Biochemist: The target is a BMC domain-containing protein from Oscillospiraceae: MRKEADRTDVLSAKRTAMVKCTVISRPSQSVVQMLSRKICDRELRERLRLEPPDAVGICQGSVLEMMEAGDIAEKASGVTAGELGGSCPQHITCLAILGSISAVNAAVDAVCTKLENR

The starting binder is a nanobody, numbered sequentially along its chain: QVQLQESGGGLVQAGGSLRLSCATSTHLDRFYSIAWFRQAPGKEREFVAVLRASNGNTDYANSVKNRFTISRDNAKNTVYLQMNSLKPEDTAVYYCAAVSPWRDARSPSGDYNWGQGTQVTVSS

Backbone model:
Amino acid sequence: MRKEADRTDVLSAKRTAMVKCTVISRPSQSVVQMLSRKICDRELRERLRLEPPDAVGICQGSVLEMMEAGDIAEKASGVTAGELGGSCPQHITCLAILGSISAVNAAVDAVCTKLENR
Amino acid sequence: QVQLQESGGGLVQAGGSLRLSCATSTHLDRFYSIAWFRQAPGKEREFVAVLRASNGNTDYANSVKNRFTISRDNAKNTVYLQMNSLKPEDTAVYYCAAVSPWRDARSPSGDYNWGQGTQVTVSS
């Protein structure tokens, strides 16, 4: 259940930039196919097409936040992170976090915790 | 299709050291992990160490932390397990495995590419 964010309310990114994250467990073939087209890293796209992950975390925020999120995620658990391409007005981008269900949940939790405390 | 070969096992006194090698028959892409497991007689395979090729991250079982070190030589398609301060409890057949990128490398699976194993025996 997503709550409409008030800047003072939420888990409340003290900064005005809000990082949004979600976890998709056992992503559908259609979702995997969308990811395989959007991931910028060619080698990761190829691997995704060969073998779908058990879960996908998707985080959205500024380019700087998503670079940091990728490092946080990969240090927190055994996941692989990659940037998603596409339209990116005002330096907003998405990060995919790929792995097992437990690893992705741990990585996304770490990302959200670290970036909320900034 | 990919074959892994462990080597470097043997008999060693407690407190000694050994270095195990895990060579792969072909280059594995950077998204695989190479993990070491061990199996003592009558027990199931247990996780020892893992190296994630994409970023060099390593992880270890608590029982071997600070005594064992996993490393790699990409030029030779070889991953090493340096085992120091060996104890009789470390006696086992040691296996390496290539673990695909989306799997939990700490858990054994029958569908990994396993080597044949190398015996390590630590005498008291």
């Amino acid at each position: 259940m997503r709550k409409e964010a008030d800047r003072t309310d939420v888990l409340s990114a003290k900064r005005t930039a809000m990082v949004k994250c979600t976890v998709i467990s056992r992503p559908s073939q259609s979702v995997v196919q969308m990811l395989s087209r959007k991931i910028c890293d060619r080698e990761l796209r190829e691997r995704l097409r060969l073998e779908p992950p058990d879960a996908v975390g998707i985080c959205q925020g500024s380019v700087l936040e998503m670079m940091e999120a990728g490092d946080i995620a990969e240090k927190a658990s055994g996941v692989t992170a990659g940037e998603l391409g596409g339209s990116c007005p005002q330096h907003i981008t998405c990060l995919a976090i790929l792995g097992s269900i437990s690893a992705v949940n741990a990585a996304v939790d770490a990302v959200c915790t670290k970036l909320e405390n900034r | 299709q990919v074959q892994l070969q462990e080597s470097g096992g043997g008999l060693v006194q407690a407190g000694g050291s050994l270095r195990l090698s895990c060579a792969t028959s072909t280059h594995l892409d950077r998204f695989y992990s190479i993990a070491w497991f061990r199996q003592a007689p009558g027990k199931e395979r247990e996780f020892v160490a893992v190296l994630r090729a994409s970023n060099g991250n390593t992880d270890y079982a608590n029982s071997v932390k600070n005594r064992f070190t996993i490393s790699r030589d990409n030029a030779k398609n070889t991953v090493y397990l340096q085992m120091n301060s060996l104890k009789p409890e470390d006696t086992a057949v040691y296996y390496c495995a290539a673990v695909s990128p989306w799997r939990d490398a700490r858990s054994p699976s029958g569908d990994y590419n396993w080597g044949q194993g190398t015996q390590v025996t630590v005498s008291s």

How does it sit?

Structural biologist: Every structure and binding effect here is computed, not measured. The binder's CDR3 lays Trp102 against target Leu44, Arg47, Leu48, Glu51, Pro52, Pro53 and Leu98. In CDR1, Phe31 rests on the helix carrying target Arg47, while Asp29 and Arg30 form salt bridges. CDR2 reaches the target's stretch from Glu74 to Thr80. This design is our first baseline.

Biochemist: The first mutant has threonine in place of Pro101, which touches target Arg47, and phenylalanine in place of Trp102, which also hydrogen-bonds to target Glu51's backbone. Would it bind worse or better?

Structural biologist: Worse, by prediction, so the baseline stays. No reliable pose emerges, and the two substitutions' effects can't be separated.

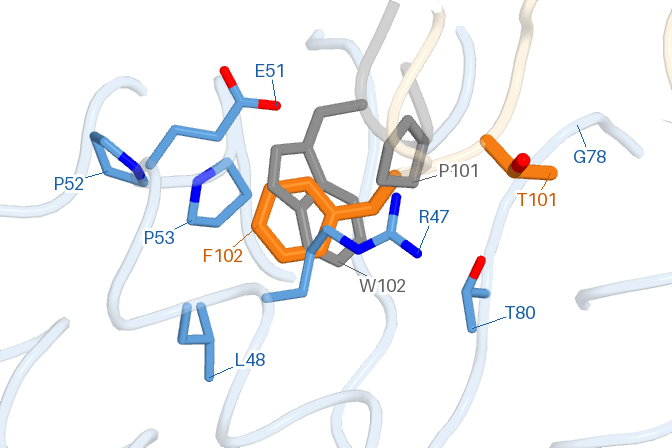
Phenylalanine 102 and threonine 101 near target Arg47, Glu51 and Thr80, with old side chains gray, new ones orange and target residues blue. Throughout, dashed lines are the polar contacts of just the one model drawn; some don't hold up in repeat predictions, and the text doesn't count them.

Biochemist: Ser100 hydrogen-bonds to target Glu51. With arginine in place of Ser100 and isoleucine in place of Trp102, would the binder beat the baseline?

Structural biologist: Probably not; it is predicted to fall short, with no settled pose. Isoleucine may cover too little of the hydrophobic patch.

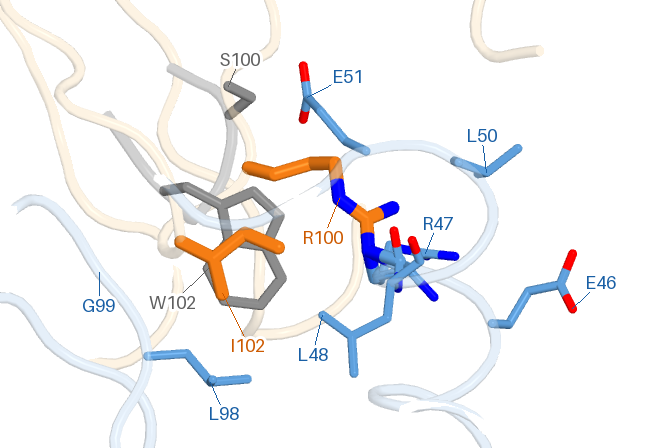
Isoleucine 102 and arginine 100 near target Arg47, Leu48 and Glu51.

Biochemist: Does binding rise with histidine in place of Asp29, the salt-bridge partner of target Arg47, and tyrosine in place of Trp102?

Structural biologist: No, predicted binding falls, and the placement is uncertain. Losing a charge pair or putting a hydroxyl among leucines could be responsible.

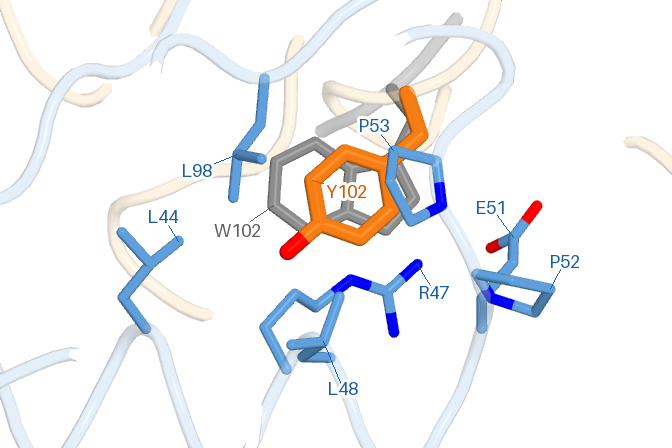
Tyrosine 102 near target Leu44, Leu48 and Leu98.

Biochemist: Could glutamate in place of Ser100 and leucine in place of Trp102, both contacts of target Glu51, tighten the hold?

Structural biologist: No, the modelled hold is looser. Without a dependable pose, I can only suspect repulsion between the glutamates, or the missing ring.

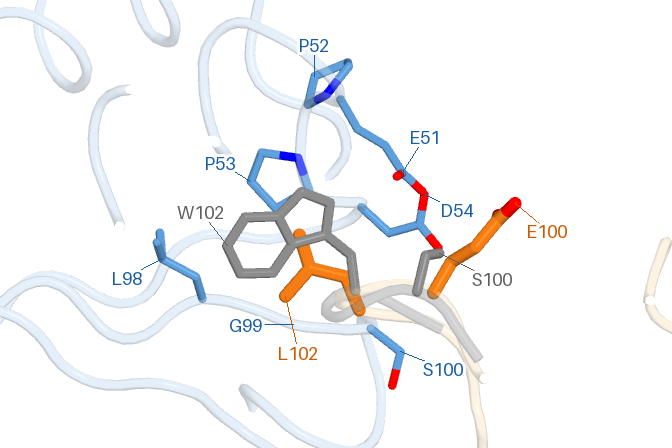
Leucine 102 and glutamate 100, overlaid on the baseline pose, near target Glu51, Pro53 and Leu98.

Biochemist: Phe31 touches target Glu43, Leu44, Arg47 and Thr80; Arg52 touches target Gly78 and hydrogen-bonds to Thr80. Is isoleucine in place of Phe31, with leucine in place of Arg52, worse or better?

Structural biologist: Worse, as computed, and its position is unresolved. Isoleucine may fit the helix less well than a flat ring.

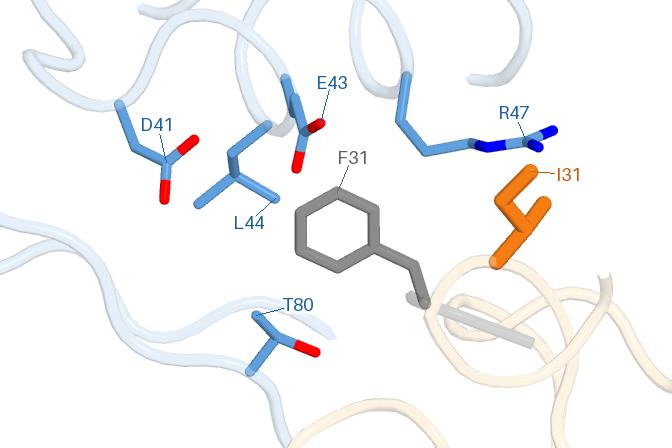
Isoleucine 31, overlaid on the baseline pose, near target Glu43, Leu44 and Arg47.

Biochemist: Would glycine in place of Asp29 and glutamine in place of Ser100, partners of target Arg47 and Glu51 respectively, beat the baseline?

Structural biologist: Probably not; predicted binding is weaker, with no convincing pose. Glycine cannot form the salt bridge, and glutamine may be too long for serine's spot.

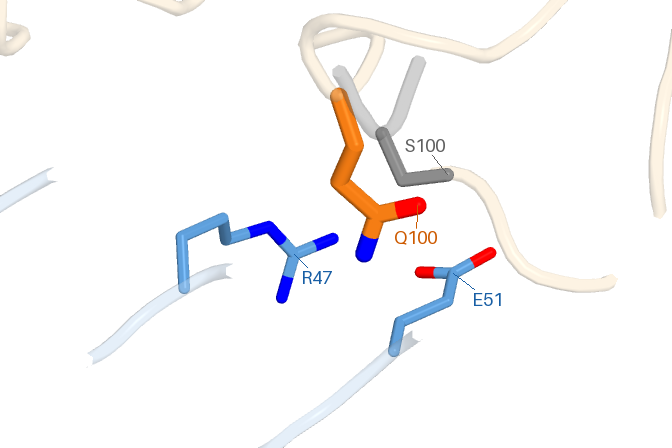
Glutamine 100 near target Arg47 and Glu51.

Biochemist: Does binding rise with methionine in place of Phe31, against the target helix, and aspartate in place of Ser100, beside target Glu51?

Structural biologist: No, it is expected to fall. The pose is doubtful, but aspartate could repel Glu51, and methionine trades a rigid ring for a flexible chain.

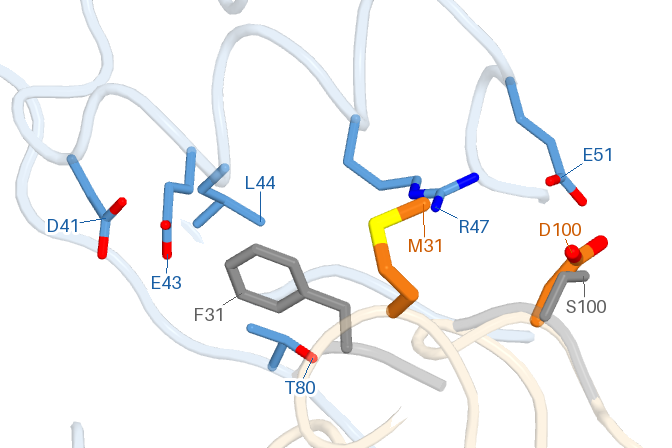
Methionine 31 and aspartate 100, overlaid on the baseline pose, near target Leu44, Arg47 and Glu51.

Biochemist: Could phenylalanine in place of Trp102, on the hydrophobic patch, and asparagine in place of Ser109, which makes no lasting target contact, tighten the hold?

Structural biologist: Yes, the predicted hold is tighter, and this becomes the baseline. Phe102 keeps most of tryptophan's contacts, losing target Pro52 and the hydrogen bond. Asn109 stays off the target, but binder Arg103 gains a salt bridge to target Asp54 and a hydrogen bond to Pro52's backbone. Perhaps the loop settles differently. Phenylalanine also appeared in the first mutant, so it can't take sole credit.

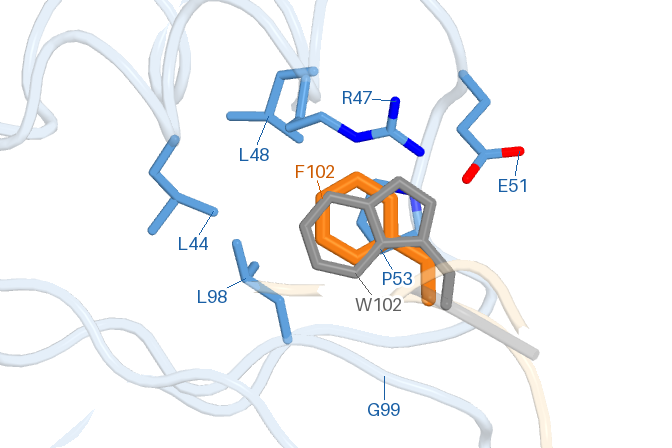
Phenylalanine 102 near target Leu44, Leu48, Pro53 and Leu98.

Biochemist: Take glycine in place of Ser100, hydrogen-bonded to target Glu51, and tyrosine in place of Arg103, which pairs with target Glu51 and Asp54. Worse or better?

Structural biologist: Far worse, by prediction, with no trustworthy pose. Removing both a hydroxyl and a positive charge probably leaves those acids without partners.

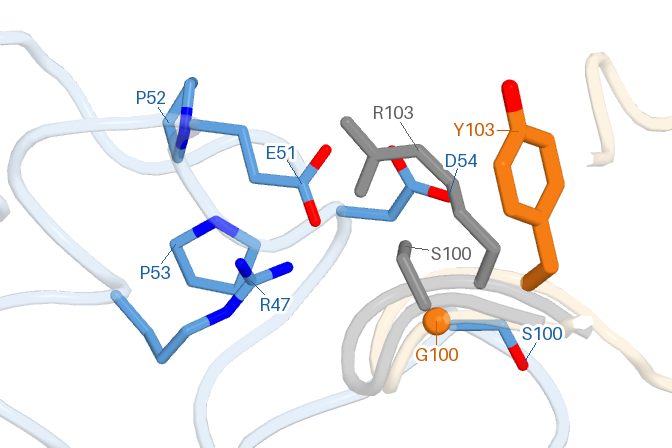
Tyrosine 103 and glycine 100, overlaid on the baseline pose, near target Glu51 and Asp54.

Biochemist: Arg52 now hydrogen-bonds to target Thr80 and Val79's backbone, Asn57 grazes target Glu74 and Lys75, and Ser107 has no stable contact. Would isoleucine in place of Arg52, lysine in place of Asn57 and aspartate in place of Ser107 beat the baseline?

Structural biologist: Probably not; they are predicted to be about even, so the baseline stays. Ile52 rests on target Gly78, Lys57 hydrogen-bonds to target Lys75's backbone, and Asp107 stays clear. Phe102 also reaches target Gly99. These gains may just offset arginine's lost bonds.

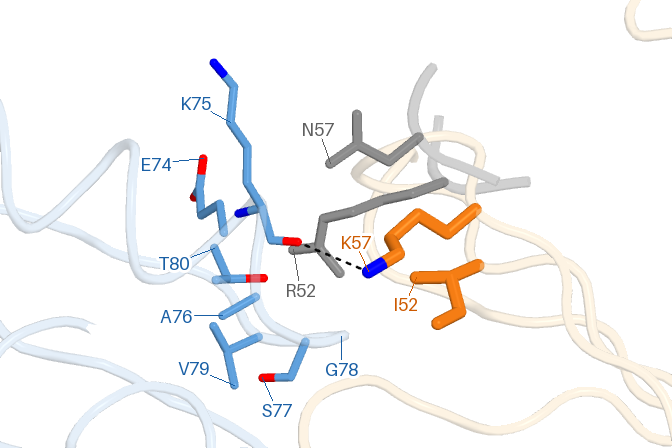
Isoleucine 52 and lysine 57 near target Lys75, Gly78 and Thr80.

Biochemist: Does binding rise with leucine in place of Arg52 and tryptophan in place of Ser100, hydrogen-bond partners of target Thr80 and Glu51 respectively?

Structural biologist: No, computed binding falls, and no clear pose forms. Tryptophan may be too bulky for serine's place.

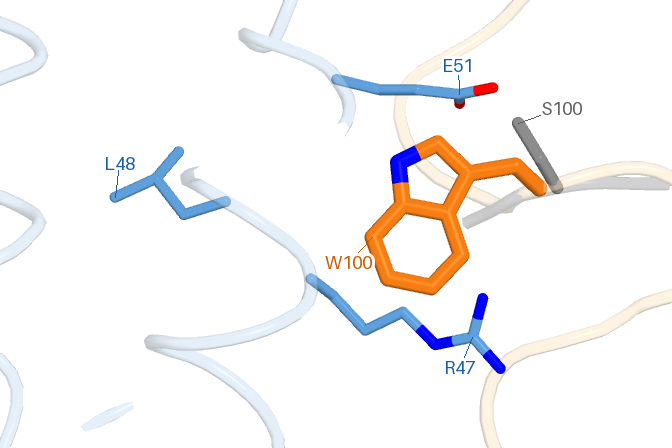
Tryptophan 100 near target Arg47, Leu48 and Glu51.

Biochemist: Could threonine in place of Tyr32, which leans on target Arg47, and leucine in place of Asp104, which touches the target's own Ser100, tighten the hold?

Structural biologist: No, a looser hold is predicted. With the placement uncertain, the contacts don't explain why.

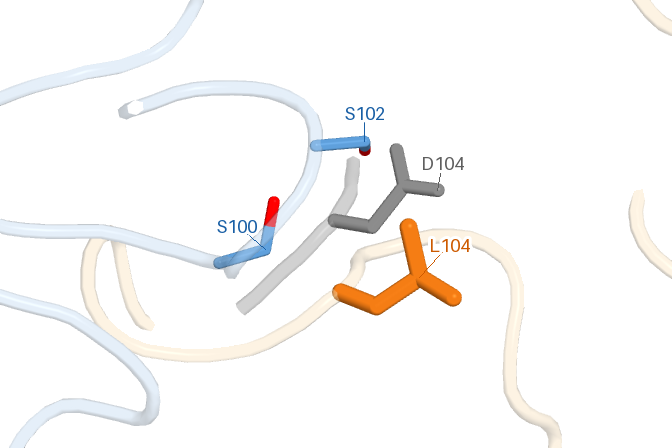
Leucine 104 near target Ser100 and Ser102.

Biochemist: Next come valine in place of Phe31, tyrosine in place of Arg52 and tyrosine in place of Ser100. The old residues meet the target's helix, Thr80 and Glu51 respectively. Worse or better?

Structural biologist: Worse, in the model, without a credible pose. Valine may cover too little, and either tyrosine could crowd its neighbours.

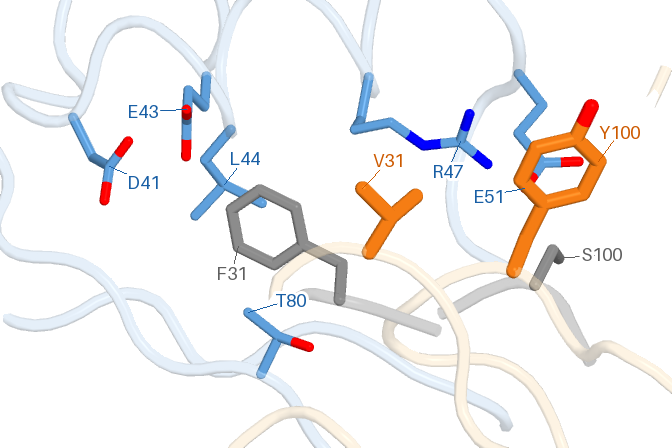
Valine 31 and tyrosine 100, overlaid on the baseline pose, near target Leu44, Arg47 and Glu51.

Biochemist: Would leucine in place of Phe102, on the hydrophobic patch, and glycine in place of Asp104, against target Ser100, beat the baseline?

Structural biologist: Probably not; it is predicted to fall far short. The pose is unreliable, but leucine may underfill the patch while glycine loosens the loop.

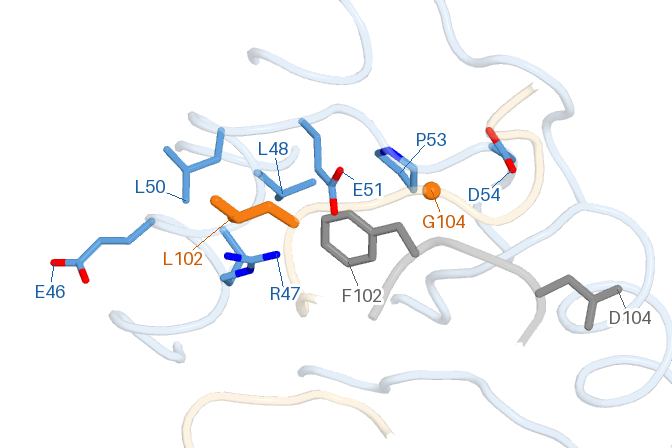
Leucine 102 and glycine 104, overlaid on the baseline pose, near target Leu48, Pro53 and Asp54.

Biochemist: Does binding rise with phenylalanine in place of Tyr32 and tyrosine in place of Phe102, both of which touch target Arg47?

Structural biologist: No, predicted binding falls, with no secure placement. As in the earlier tyrosine mutant, a hydroxyl at 102 may suit the patch poorly, though removing Tyr32's could also matter.

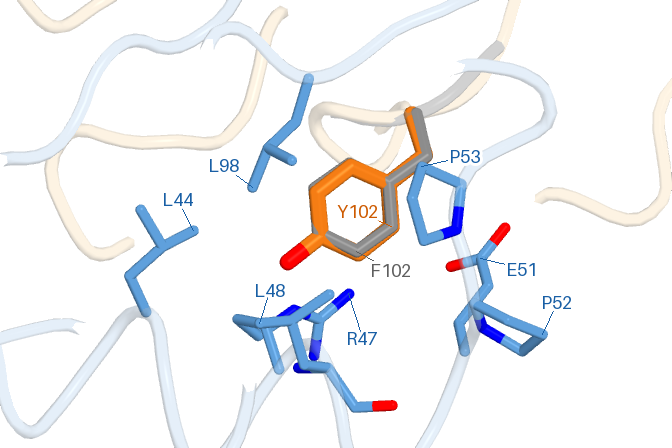
Tyrosine 102 near target Leu44, Leu48 and Leu98.

Biochemist: Pro101 touches target Arg47, while Ser33 and Ser107 have no lasting contacts. Could aspartate in place of Ser33, threonine in place of Pro101 and aspartate in place of Ser107 tighten the hold?

Structural biologist: Yes, the predicted hold is far tighter, making this the baseline. Neither aspartate steadily touches the target, and Thr101 only brushes target Gly78, Thr80, Gly99 and Ser100. Binder Ser100 gains a hydrogen bond to target Arg47, while Phe31 and Arg52 lose target Thr80, and Tyr32 leaves Arg47. These contacts don't explain so large a gain. The loops may be reshaped, but no substitution is isolated.

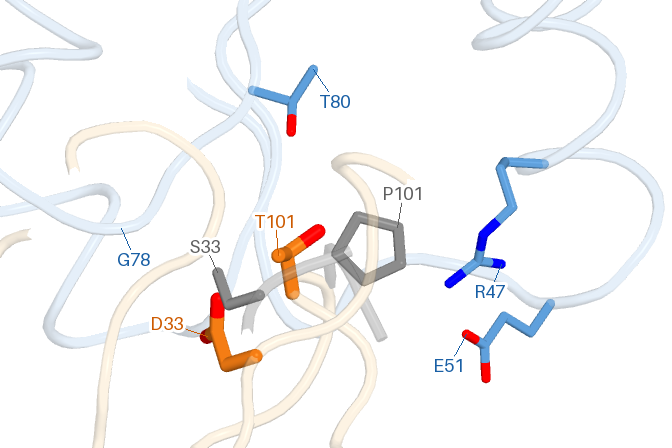
Threonine 101 and aspartate 33, with target Arg47, Gly78 and Thr80.

Biochemist: Here Arg52 rests on target Gly78, and Asn57 hydrogen-bonds to target Lys75's backbone. Is isoleucine in place of Arg52, with lysine in place of Asn57, worse or better?

Structural biologist: Better, by prediction, and both carry into the new baseline. Each keeps its predecessor's contact. This pair was in a mutant that only drew even earlier; perhaps arginine is cheaper to replace now that its hydrogen bonds are gone.

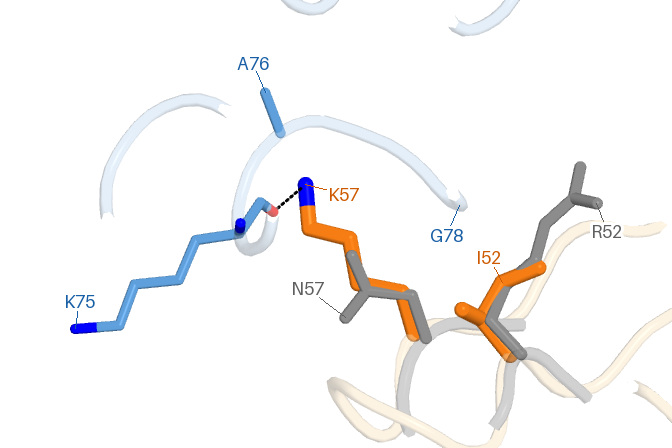
Lysine 57 and isoleucine 52 near target Lys75, Ala76 and Gly78.

Biochemist: Asn55 hydrogen-bonds to the backbone of target Glu74 and Ser77, Phe102 covers the patch, and Arg103 pairs with target Glu51 and Asp54. Would glutamine in place of Asn55, glutamate in place of Phe102 and threonine in place of Arg103 beat the baseline?

Structural biologist: Probably not; predicted binding is far weaker, with no dependable pose. A charge among leucines and the loss of arginine's salt bridges are likely causes. The baseline stays.

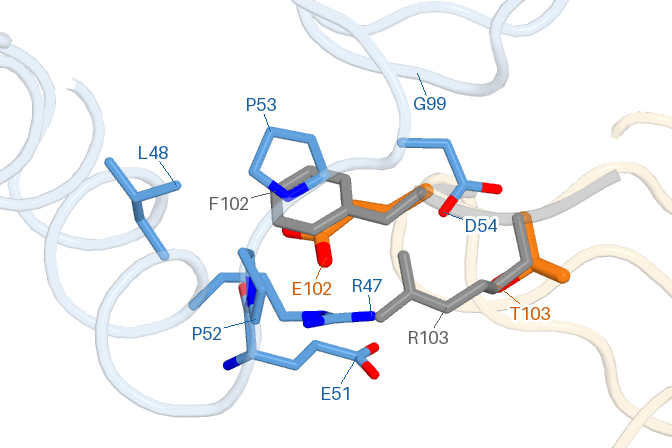
Glutamate 102 and threonine 103, overlaid on the baseline pose, near target Leu48, Glu51 and Asp54.

Biochemist: Which design is best overall?

Structural biologist: That baseline, carrying Asp33, Ile52, Lys57, Thr101, Phe102, Asp107 and Asn109. It is predicted to bind far better than the start, with a confidently modelled interface: QVQLQESGGGLVQAGGSLRLSCATSTHLDRFYDIAWFRQAPGKEREFVAVLIASNGKTDYANSVKNRFTISRDNAKNTVYLQMNSLKPEDTAVYYCAAVSTFRDARDPNGDYNWGQGTQVTVSS

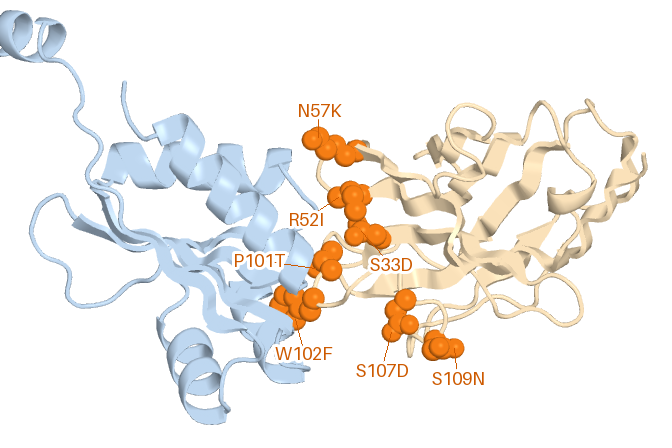
The whole final complex, with the target pale blue, the binder pale orange and side chains that differ from the start as orange spheres.

Biochemist: So what does this target want from a binder?

Structural biologist: The predictions favor phenylalanine at 102, covering the patch around target Leu44, Leu48, Pro53 and Leu98, with its backbone hydrogen-bonded to that of target Asp54. Beside it, they favor positive Arg103 for target Glu51 and Asp54, and small, polar Ser100 for target Arg47 and Glu51. In CDR1, Phe31's ring lies on the helix and Arg30 pairs with target Asp41 and Glu43. In CDR2, nonpolar Ile52 meets target Gly78, while Asn55 and Lys57 offer hydrogen bonds to the target's backbone.

They disfavor aliphatic, hydroxyl-bearing or charged side chains at 102, losing the ring at 31 or the charge at 103, and every replacement tried for binder Ser100. Those substitutions always came with others, so each warning is an inference, and the same substitution can fare differently in different company.